The target is a bacterial biotin--[biotin carboxyl-carrier protein] ligase.

Target sequence: MLFTKGYKFKKVSSTNDTAFELARKGAQEGEYVVAEQQTKGRGRLGRKWFSKPGNLYVSLILRPPILSRDAQHLTFVAALAAMKTLEKYLSRALQLKWPNDVLVDGKKISGILTELEAQTDKVDFIIVGMGMNINQEKFPKSLLNKATSLYLIQGKETSVDQVLDDLLVSFEEWYQSYLEKGFPLIREMWEELSLIKGRAVEVKEGRKKKRGVALGLGDDGALIIKTPQGETQHIYSGDLTCF

Starting minibinder: DDYELVYEFDLDDDGKPTYAEVYLKDDDDDDDEEFLASFDVSASDDGKSYRITLDGAVADLLSGMRRRRRFRRRRR

Backbone model:
């Protein structure tokens, strides 16, 4: 088993920050950080991740033999692992949303934030941070109708420690598949579970918007669209909307 | 044709980067910059490596596949 050494905290600023410090000090691949709450939980694009007690906040330390341009592959590995984990608790259809969200009934139940330390194209290590809404009963008004939890769907509490154990097993399985077979397998499964191929999409990148029909993921995990003019474009960042 | 990656950095008081935006630019037209990605970044204490927070496939842009890079300071 890969994930045998965990660091458990009651409160941290962010599990990614703690895991990053540990990795810089020599923590090995498969060590991980879990916390009961985060005071400065982070999401993409400078957003905050709501991080009250009762949910899963975990960061994995990885040292894969890949280039920095391929680091985003691990975000998709994590999304597949999160989906496989949640399927053990839910009979509802789960959906993946580019680049890092797991949804139930159109609402976010899990998010992934991948960070790395790199020298240009050489990766020193990768931190895969995952937040998963387990026992959250209420969300702030800004997240109303945008977020959900296992508790809100099932009507009962779920053991966070059990979900962590399931996630670590599922992540190891998908990670080993990625190392053995490469990104094409991960891409195929992710694309299948996202249902984005052939859909009209818009991606907001800063102040600009790009529209087209989604074709899938590129080799590096970029979203590929076909514009109304027939041009193929690679989208590396932004907020996706499907129509 | 040749493309240039343009990196715009916010810098801290010590001149180290804290945030980056990356654009794809044709050499001949400043109005032709295409925003590709943004990410939080910080240099290690010895300056040999960088902490990068991913938003999509931004790490490919760092590999320097185009070999042309321009760095600009900007304020936030």
């Amino acid at each position: 088993m890969l994930f045998t050494k965990g660091y458990k905290f009651k409160k941290v600023s962010s599990t990614n920050d703690t895991a990053f410090e540990l990795a810089r000090k020599g923590a090995q691949e498969g060590e991980y950080v879990v916390a009961e709450q985060q005071t400065k939980g982070r999401g993409r694009l400078g957003r905050k991740w709501f991080s009250k007690p009762g949910n899963l906040y975990v960061s994995l330390i990885l040292r894969p033999p890949i280039l920095s341009r391929d680091a985003q592959h691990l975000t998709f590995v994590a999304a597949l692992a999160a989906m496989k984990t949640l399927e053990k608790y839910l009979s509802r259809a789960l959906q993946l949303k580019w680049p890092n969200d797991v949804l139930v009934d159109g609402k976010k139940i899990s998010g992934i934030l991948t960070e790395l330390e790199a020298q240009t194209d050489k990766v020193d290590f990768i931190i895969v941070g995952m937040g998963m809404n387990i026992n959250q009963e209420k969300f702030p008004k800004s997240l109303l109708n945008k977020a959900t939890s296992l508790y809100l769907i099932q009507g009962k509490e779920t053991s966070v420690d059990q979900v962590l154990d399931d996630l670590l097993v599922s992540f190891e399985e998908w990670y080993q598949s990625y190392l053995e077979k490469g990104f094409p397998l991960i891409r195929e499964m992710w694309e299948e579970l996202s249902l984005i191929k052939g859909r009209a999409v818009e991606v907001k990148e800063g102040r600009k918007k790009k529209r087209g029909v989604a074709l899938g993921l590129g080799d590096d995990g970029a979203l590929i669209i076909k514009t109304p003019q027939g041009e193929t474009q690679h989208i590396y960042s932004g907020d996706l909307t499907c129509f | 044709d040749d493309y240039e990656l343009v990196y715009e950095f916010d810098l801290d008081d010590d001149g180290k980067p804290t945030y980056a935006e990356v654009y794809l630019k044709d050499d001949d037209d400043d109005d032709d910059e295409e925003f590709l990605a943004s990410f939080d970044v910080s240099a290690s204490d010895d300056g040999k490596s960088y902490r990068i927070t991913l938003d999509g496939a931004v790490a490919d842009l760092l590999s320097g596949m185009r070999r042309r890079r321009r760095f600009r300071r900007r304020r936030r």

Nothing here is measured in a lab: every structure and outcome is a computed prediction.

If the working design, initially the starting minibinder, acquires E34W + R51M, which way is binding predicted to move? Downward, and the variant has no reliable placement on the target. Binder E34, on the third strand, forms a salt bridge with target K210. Binder R51, on the fourth, bridges to target D17 and E115 and lies against F20. Both replacements are uncharged, so the loss of these bridges is a likely cause.

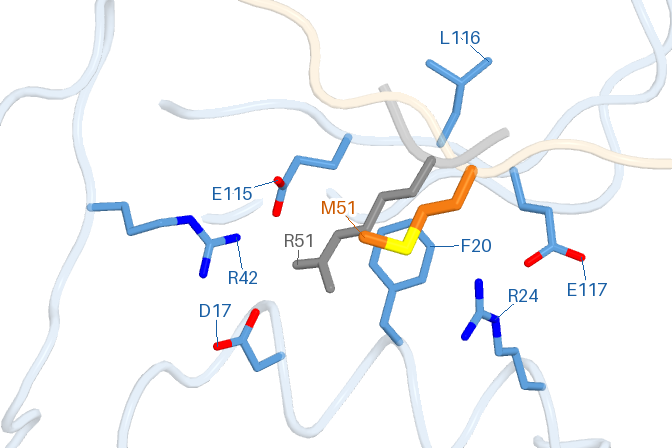
R51M near target D17, F20 and E115, with the old side chain gray, the new one orange and target residues blue, as in all close-ups. Dashes in these pictures mark polar contacts in a single prediction; the text follows the consensus of the predictions, so the two can differ.

Is the D55E + D60S variant predicted to bind more strongly or more weakly than the working design? Much more strongly. In the loop after the fourth strand, binder D55 pairs with target R44 and hydrogen-bonds to S237. The longer E55 trades these for hydrogen bonds from its own backbone to R44 and to the backbone of target L45. In the helix, binder D60 sits beside the equally negative target D220, whereas S60 hydrogen-bonds to it. Relieving that repulsion plausibly helps, though the edits cannot be credited separately. Both are carried forward.

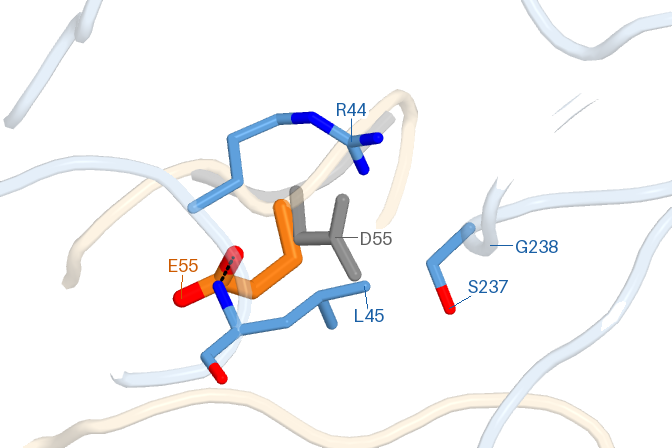
D55E beside target R44, L45 and S237.

Does V58G + G64K compromise predicted recognition of the target? Yes, severely, so the working design stays. Binder V58 only grazes target Y236 and S237, and position 64 has no lasting contact before or after, so the contacts explain little. Glycine may loosen the helix at 58, or lysine may strain the loop at 64.

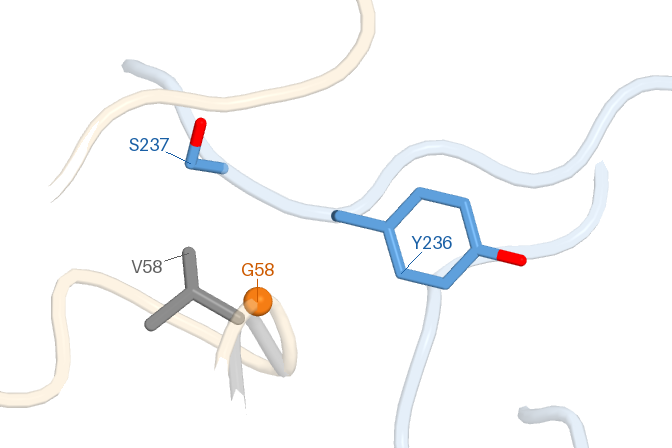
V58G beside target Y236 and S237.

Assuming F35Q + A59Y were built, would it be expected to outbind the working design? Probably not; it falls far short and finds no dependable pose. Binder F35, on the third strand, rests against target E205 and K208, and glutamine lacks its broad nonpolar face. Binder A59, in the helix, skims target S68, R69, A71 and L116, where a tyrosine may not fit.

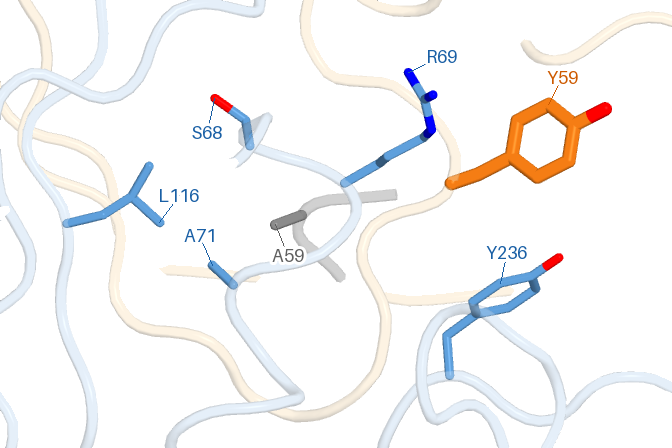
A59Y overlaid on the working design's pose, near target S68, R69, A71 and L116.

Categorise the predicted effect of K48I + T53I: affinity-enhancing, affinity-reducing or affinity-neutral? Strongly affinity-reducing, with no clear docking position. Binder K48 is a loop residue that just brushes target Q119. Binder T53, on the fourth strand, lies against target L113 and hydrogen-bonds to E115. Isoleucine might be too bulky there, or the loop might suffer from exchanging an exposed charge for a greasy group.

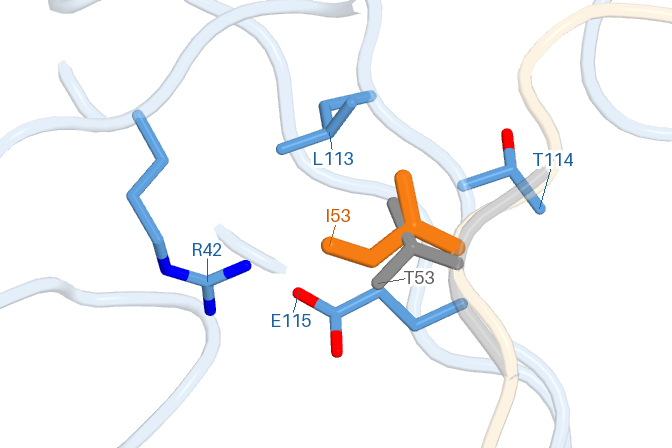
T53I beside target L113, T114 and E115.

Should the working design acquire E55L + S63Q, where is binding expected to go? Sharply downward. Binder L55 still lies against target R44 and L45, but its side chain cannot make glutamate's hydrogen bond to the L45 backbone. In the helix, position 63 merely swaps a faint contact with target D121 for one with R69. The lost hydrogen bond is the more visible suspect.

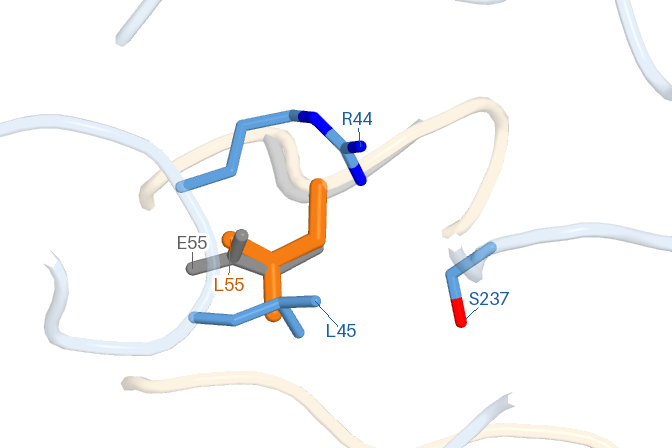
E55L beside target R44, L45 and S237.

Which better describes F35M + E55K in the predictions, a stronger binder or a weaker one? A far weaker one, whose position on the target is uncertain. Methionine removes the binder's ring from target E205 and K208. Lysine brings a positive charge to the loop facing target R44, which would be expected to repel it.

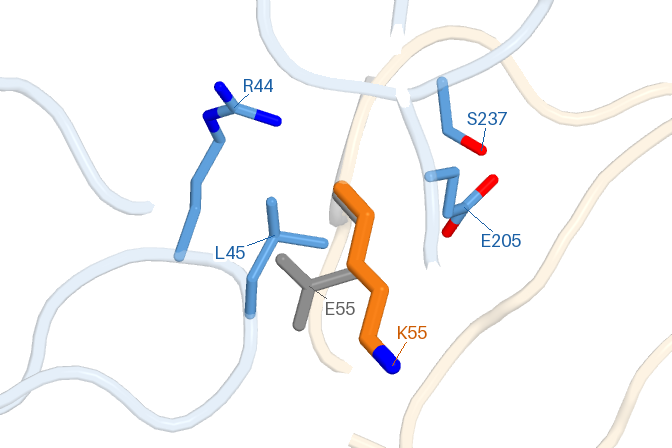
E55K near target R44, L45 and S237.

Is recognition predicted to suffer from Y50S + L54F + G56M + L61D? Yes, heavily, and no convincing complex forms. Binder Y50 and L54 pair through their backbones with target A118 and T114, and serine favors a strand less than tyrosine does. The edits also enlarge L54, which nestles against target A71 and L116, add bulk at loop residue G56, and put a charge where binder L61 meets target Y236. Any of these could be responsible.

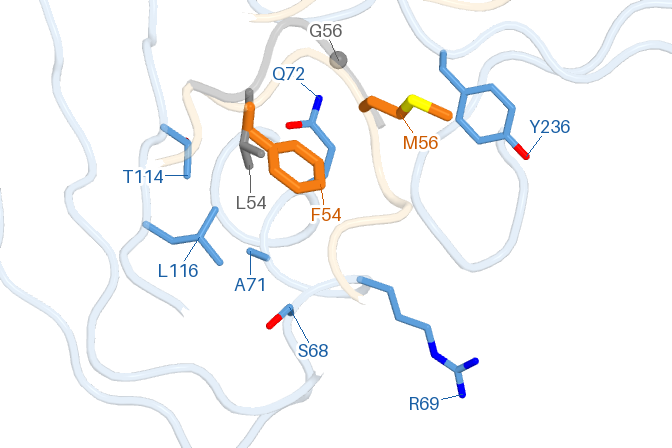
L54F and G56M near target A71, Q72, T114, L116 and Y236.

Would an S49Q + E55I variant be expected to beat the working design at binding? Probably not; it falls short. Binder S49, just before the fourth strand, hydrogen-bonds to target E117, whereas Q49 only leans on E117 and Q119. Binder I55 touches target R44, L45 and S237 but makes neither of E55's hydrogen bonds. Nonpolar contact apparently fails to make up for the lost polar links.

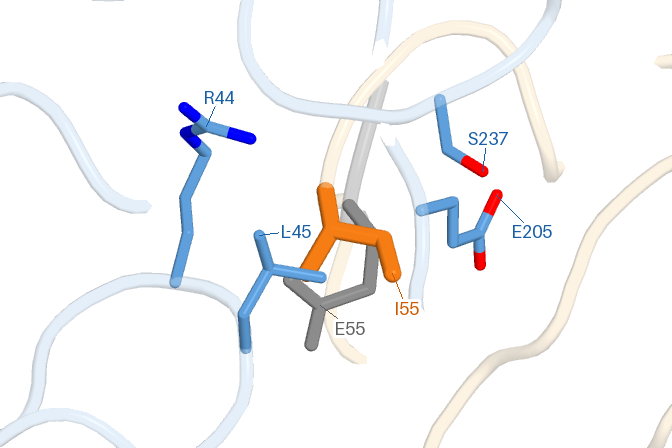
E55I beside target R44, L45 and S237.

Is F35H + S38N + R51Q + G56M predicted to enhance affinity, reduce it or leave it alone? To reduce it greatly, leaving the pose unresolved. Binder Q51 cannot form salt bridges with target D17 and E115. Meanwhile, the third-strand edits alter both F35's packing and S38's hydrogen bond at target E205, and M56 may crowd the loop. This second loss of R51 suggests, without isolating it, that its charge matters.

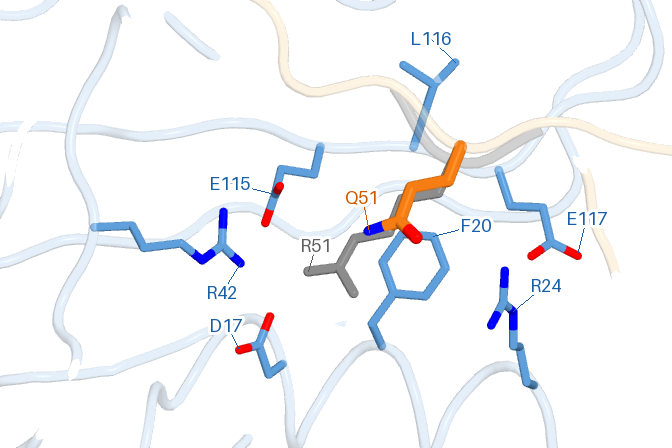
R51Q near target D17, F20 and E115.

If the working design takes on L36E + L54T + E55W + L61F, which way does modelled binding move? Steeply downward, with no trustworthy placement. Binder T54 offers less nonpolar surface to target A71 and L116, and W55 puts a large ring where glutamate bonds to the target L45 backbone. Binder L36 and L61 both lie near target Y236, which may tolerate neither added charge nor added bulk.

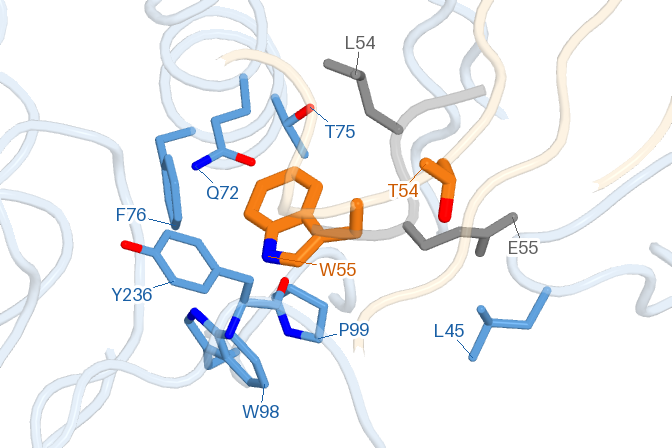
E55W and L54T near target L45, Q72, W98 and Y236.

Is K48Q + L54V expected to make a stronger binder or a weaker one? Neither; it is about equivalent, and the working design stays. Binder Q48 brushes target Q119 as lysine does. Binder V54 gives up target A71 and L116 for Q72 but keeps its backbone bond to T114, while neighboring E55 switches to a salt bridge with target R44. Position 54 thus seems to accept a smaller aliphatic residue.

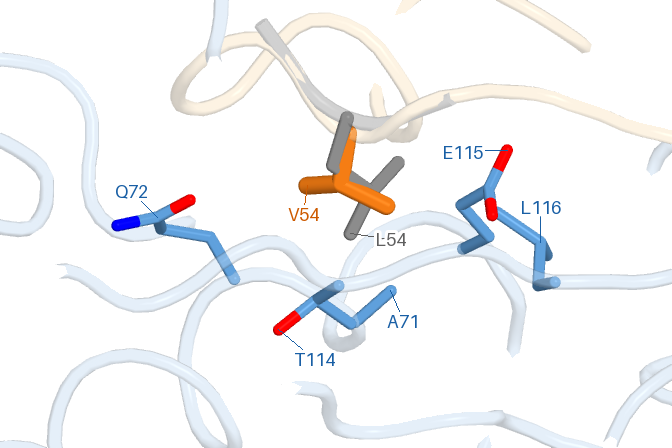
L54V among target A71, Q72, T114 and L116.

Does Y50I + I52V + E55I + L61M compromise modelled recognition? Yes, badly, and the binder has no settled position. Binder residues 50 and 52 pair with target A118 and L116 through the backbone, which the replacements could in principle still do. However, V52 has less side chain to lay against L116, I55 lacks glutamate's polar tip, and M61 alters the contact with target Y236. Several losses may add up.

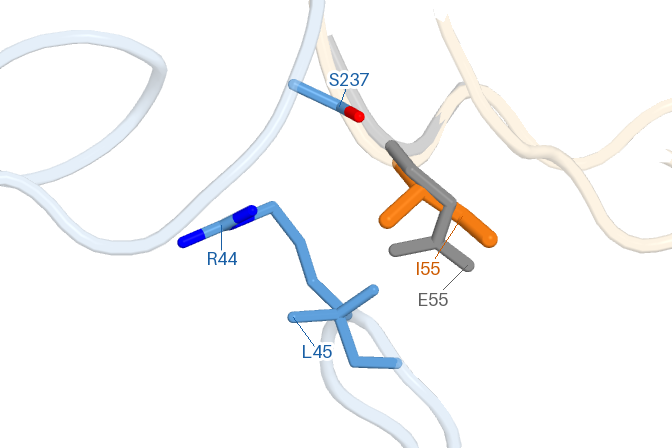
E55I near target R44, L45 and S237.

Were F35Y + S38H + S49G + E55L built, would it be predicted to outbind the working design? Probably not; it trails by a wide margin and docks ambiguously. Binder S38, S49 and E55 hydrogen-bond to target E205, E117 and L45 respectively, and all three side chains are replaced at once. That could explain the result whether or not tyrosine suits position 35.

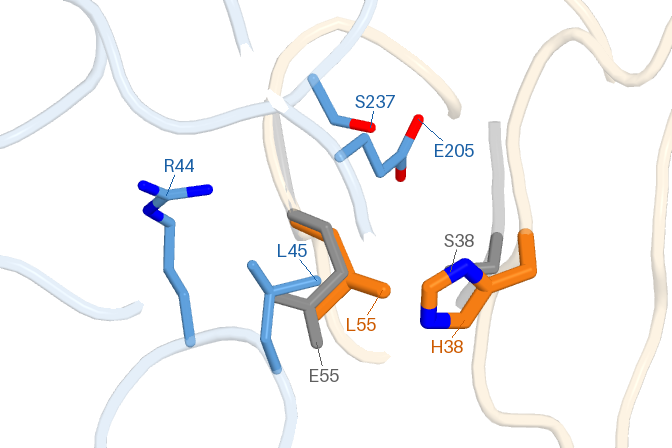
E55L and S38H near target R44, L45 and E205.

How is A37K + E55K expected to affect affinity: enhancing, reducing or neutral? Greatly reducing, without a credible pose. Binder A37, on the third strand, sits lightly against target E205, Y236 and S237, perhaps with little room for lysine. Binder K55 again faces positive target R44. Both variants carrying it fare very poorly, consistent with repulsion.

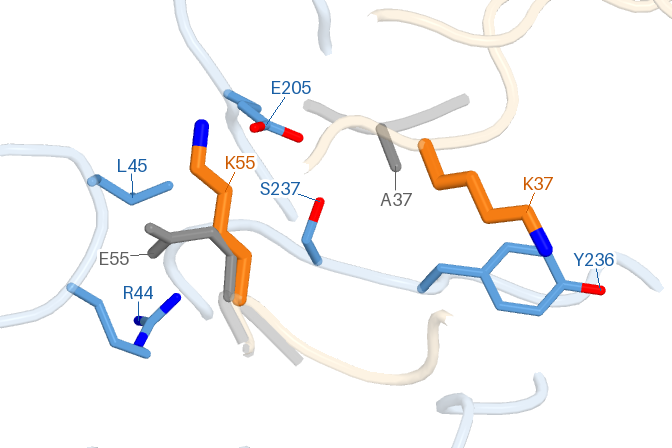
E55K and A37K near target R44, L45, E205 and Y236.

With Y19R + Y50W + T53V + S63Y added to the working design, which direction is binding predicted to take? Upward. Binder S63 scarcely reaches target D121, but Y63 spreads across S68, R69, T120 and D121, making it the likeliest contributor. Binder W50 keeps the backbone bond to target A118, and position 19 stays off the interface. Binder V53 still packs against target L113 and E115 without threonine's hydrogen bond, so that bond appears dispensable, and the earlier trouble with K48I + T53I more likely reflects isoleucine's size or the loop edit. All four edits are carried forward.

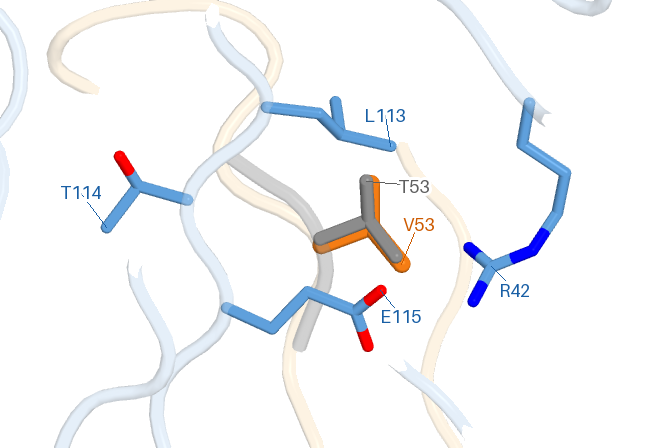
T53V beside target L113, T114 and E115.

Which better describes Y7F + M65P, a stronger predicted binder than the working design or a weaker one? A stronger one. Binder position 7, on the first strand, has no persistent target contact with either residue. In the loop after the helix, binder M65 touches target Y236, whereas P65 rests on R69. Binder S38 also regains a hydrogen bond to target E205 that the previous step lost. Proline may help by stiffening the loop, though an effect of F7 on the fold cannot be excluded. Both edits are kept.

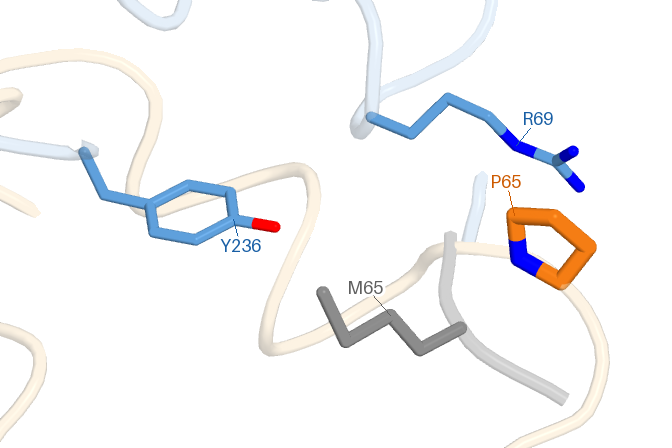
M65P with target R69 and Y236.

Is predicted recognition compromised by S49V + R51N + G56H + P65W? Yes, severely, and no firm pose emerges, so the working design stays. Binder V49 cannot supply serine's hydrogen bond to target E117, and N51 cannot bridge to target D17 and E115. Histidine may crowd the loop near target Q72 and Y236, and tryptophan removes proline's restraint. The blame cannot be divided among them.

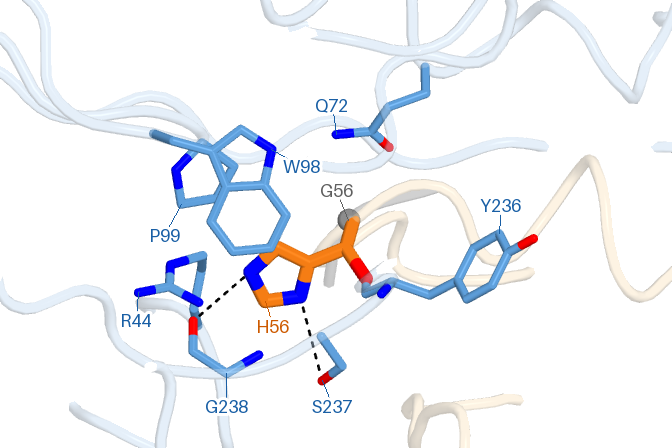
G56H near target Q72, Y236 and S237.

The best design overall carries Y7F + Y19R + Y50W + T53V + D55E + D60S + S63Y + M65P. It is predicted to bind far better than the start, with a confidently modelled interface.

Final sequence: DDYELVFEFDLDDDGKPTRAEVYLKDDDDDDDEEFLASFDVSASDDGKSWRIVLEGAVASLLYGPRRRRRFRRRRR

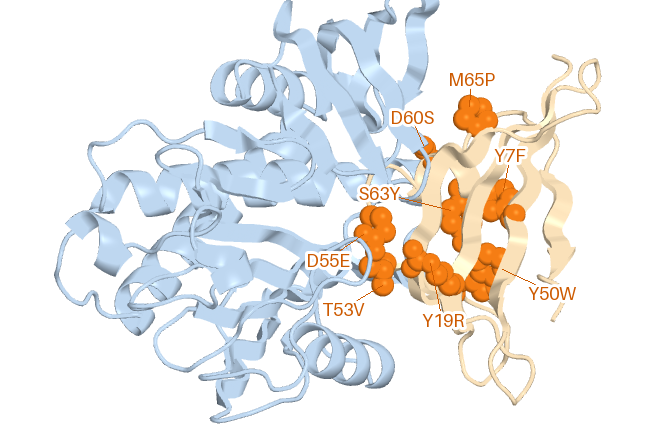
The final complex, with the target pale blue, the binder pale orange and side chains that differ from the start as orange spheres.

Since every variant combines edits, preferences at single positions are inferences. The predictions favor a binder whose residues 50, 52 and 54 pair through the backbone with target A118, L116 and T114, while A57 bonds to the backbone of target Y236. Along this stretch they favor serine at 49 for target E117, arginine at 51 for D17 and E115, compact valine or threonine at 53, leucine or valine at 54, and glutamate at 55 for R44 and L45.

In the binder's helix and the loop beyond it, they favor a small, neutral hydrogen-bonding residue at 60 opposite target D220, leucine at 61 against Y236, tyrosine at 63 across S68, R69, T120 and D121, and proline at 65. On the third strand, E34, F35 and S38 engage target K210, K208 and E205.

The predictions disfavor variants that neutralize binder R51, put a positive or hydrophobic residue at 55, replace F35, or add bulk at G56 or A59. An acid at 60, facing target D220, also looks best avoided.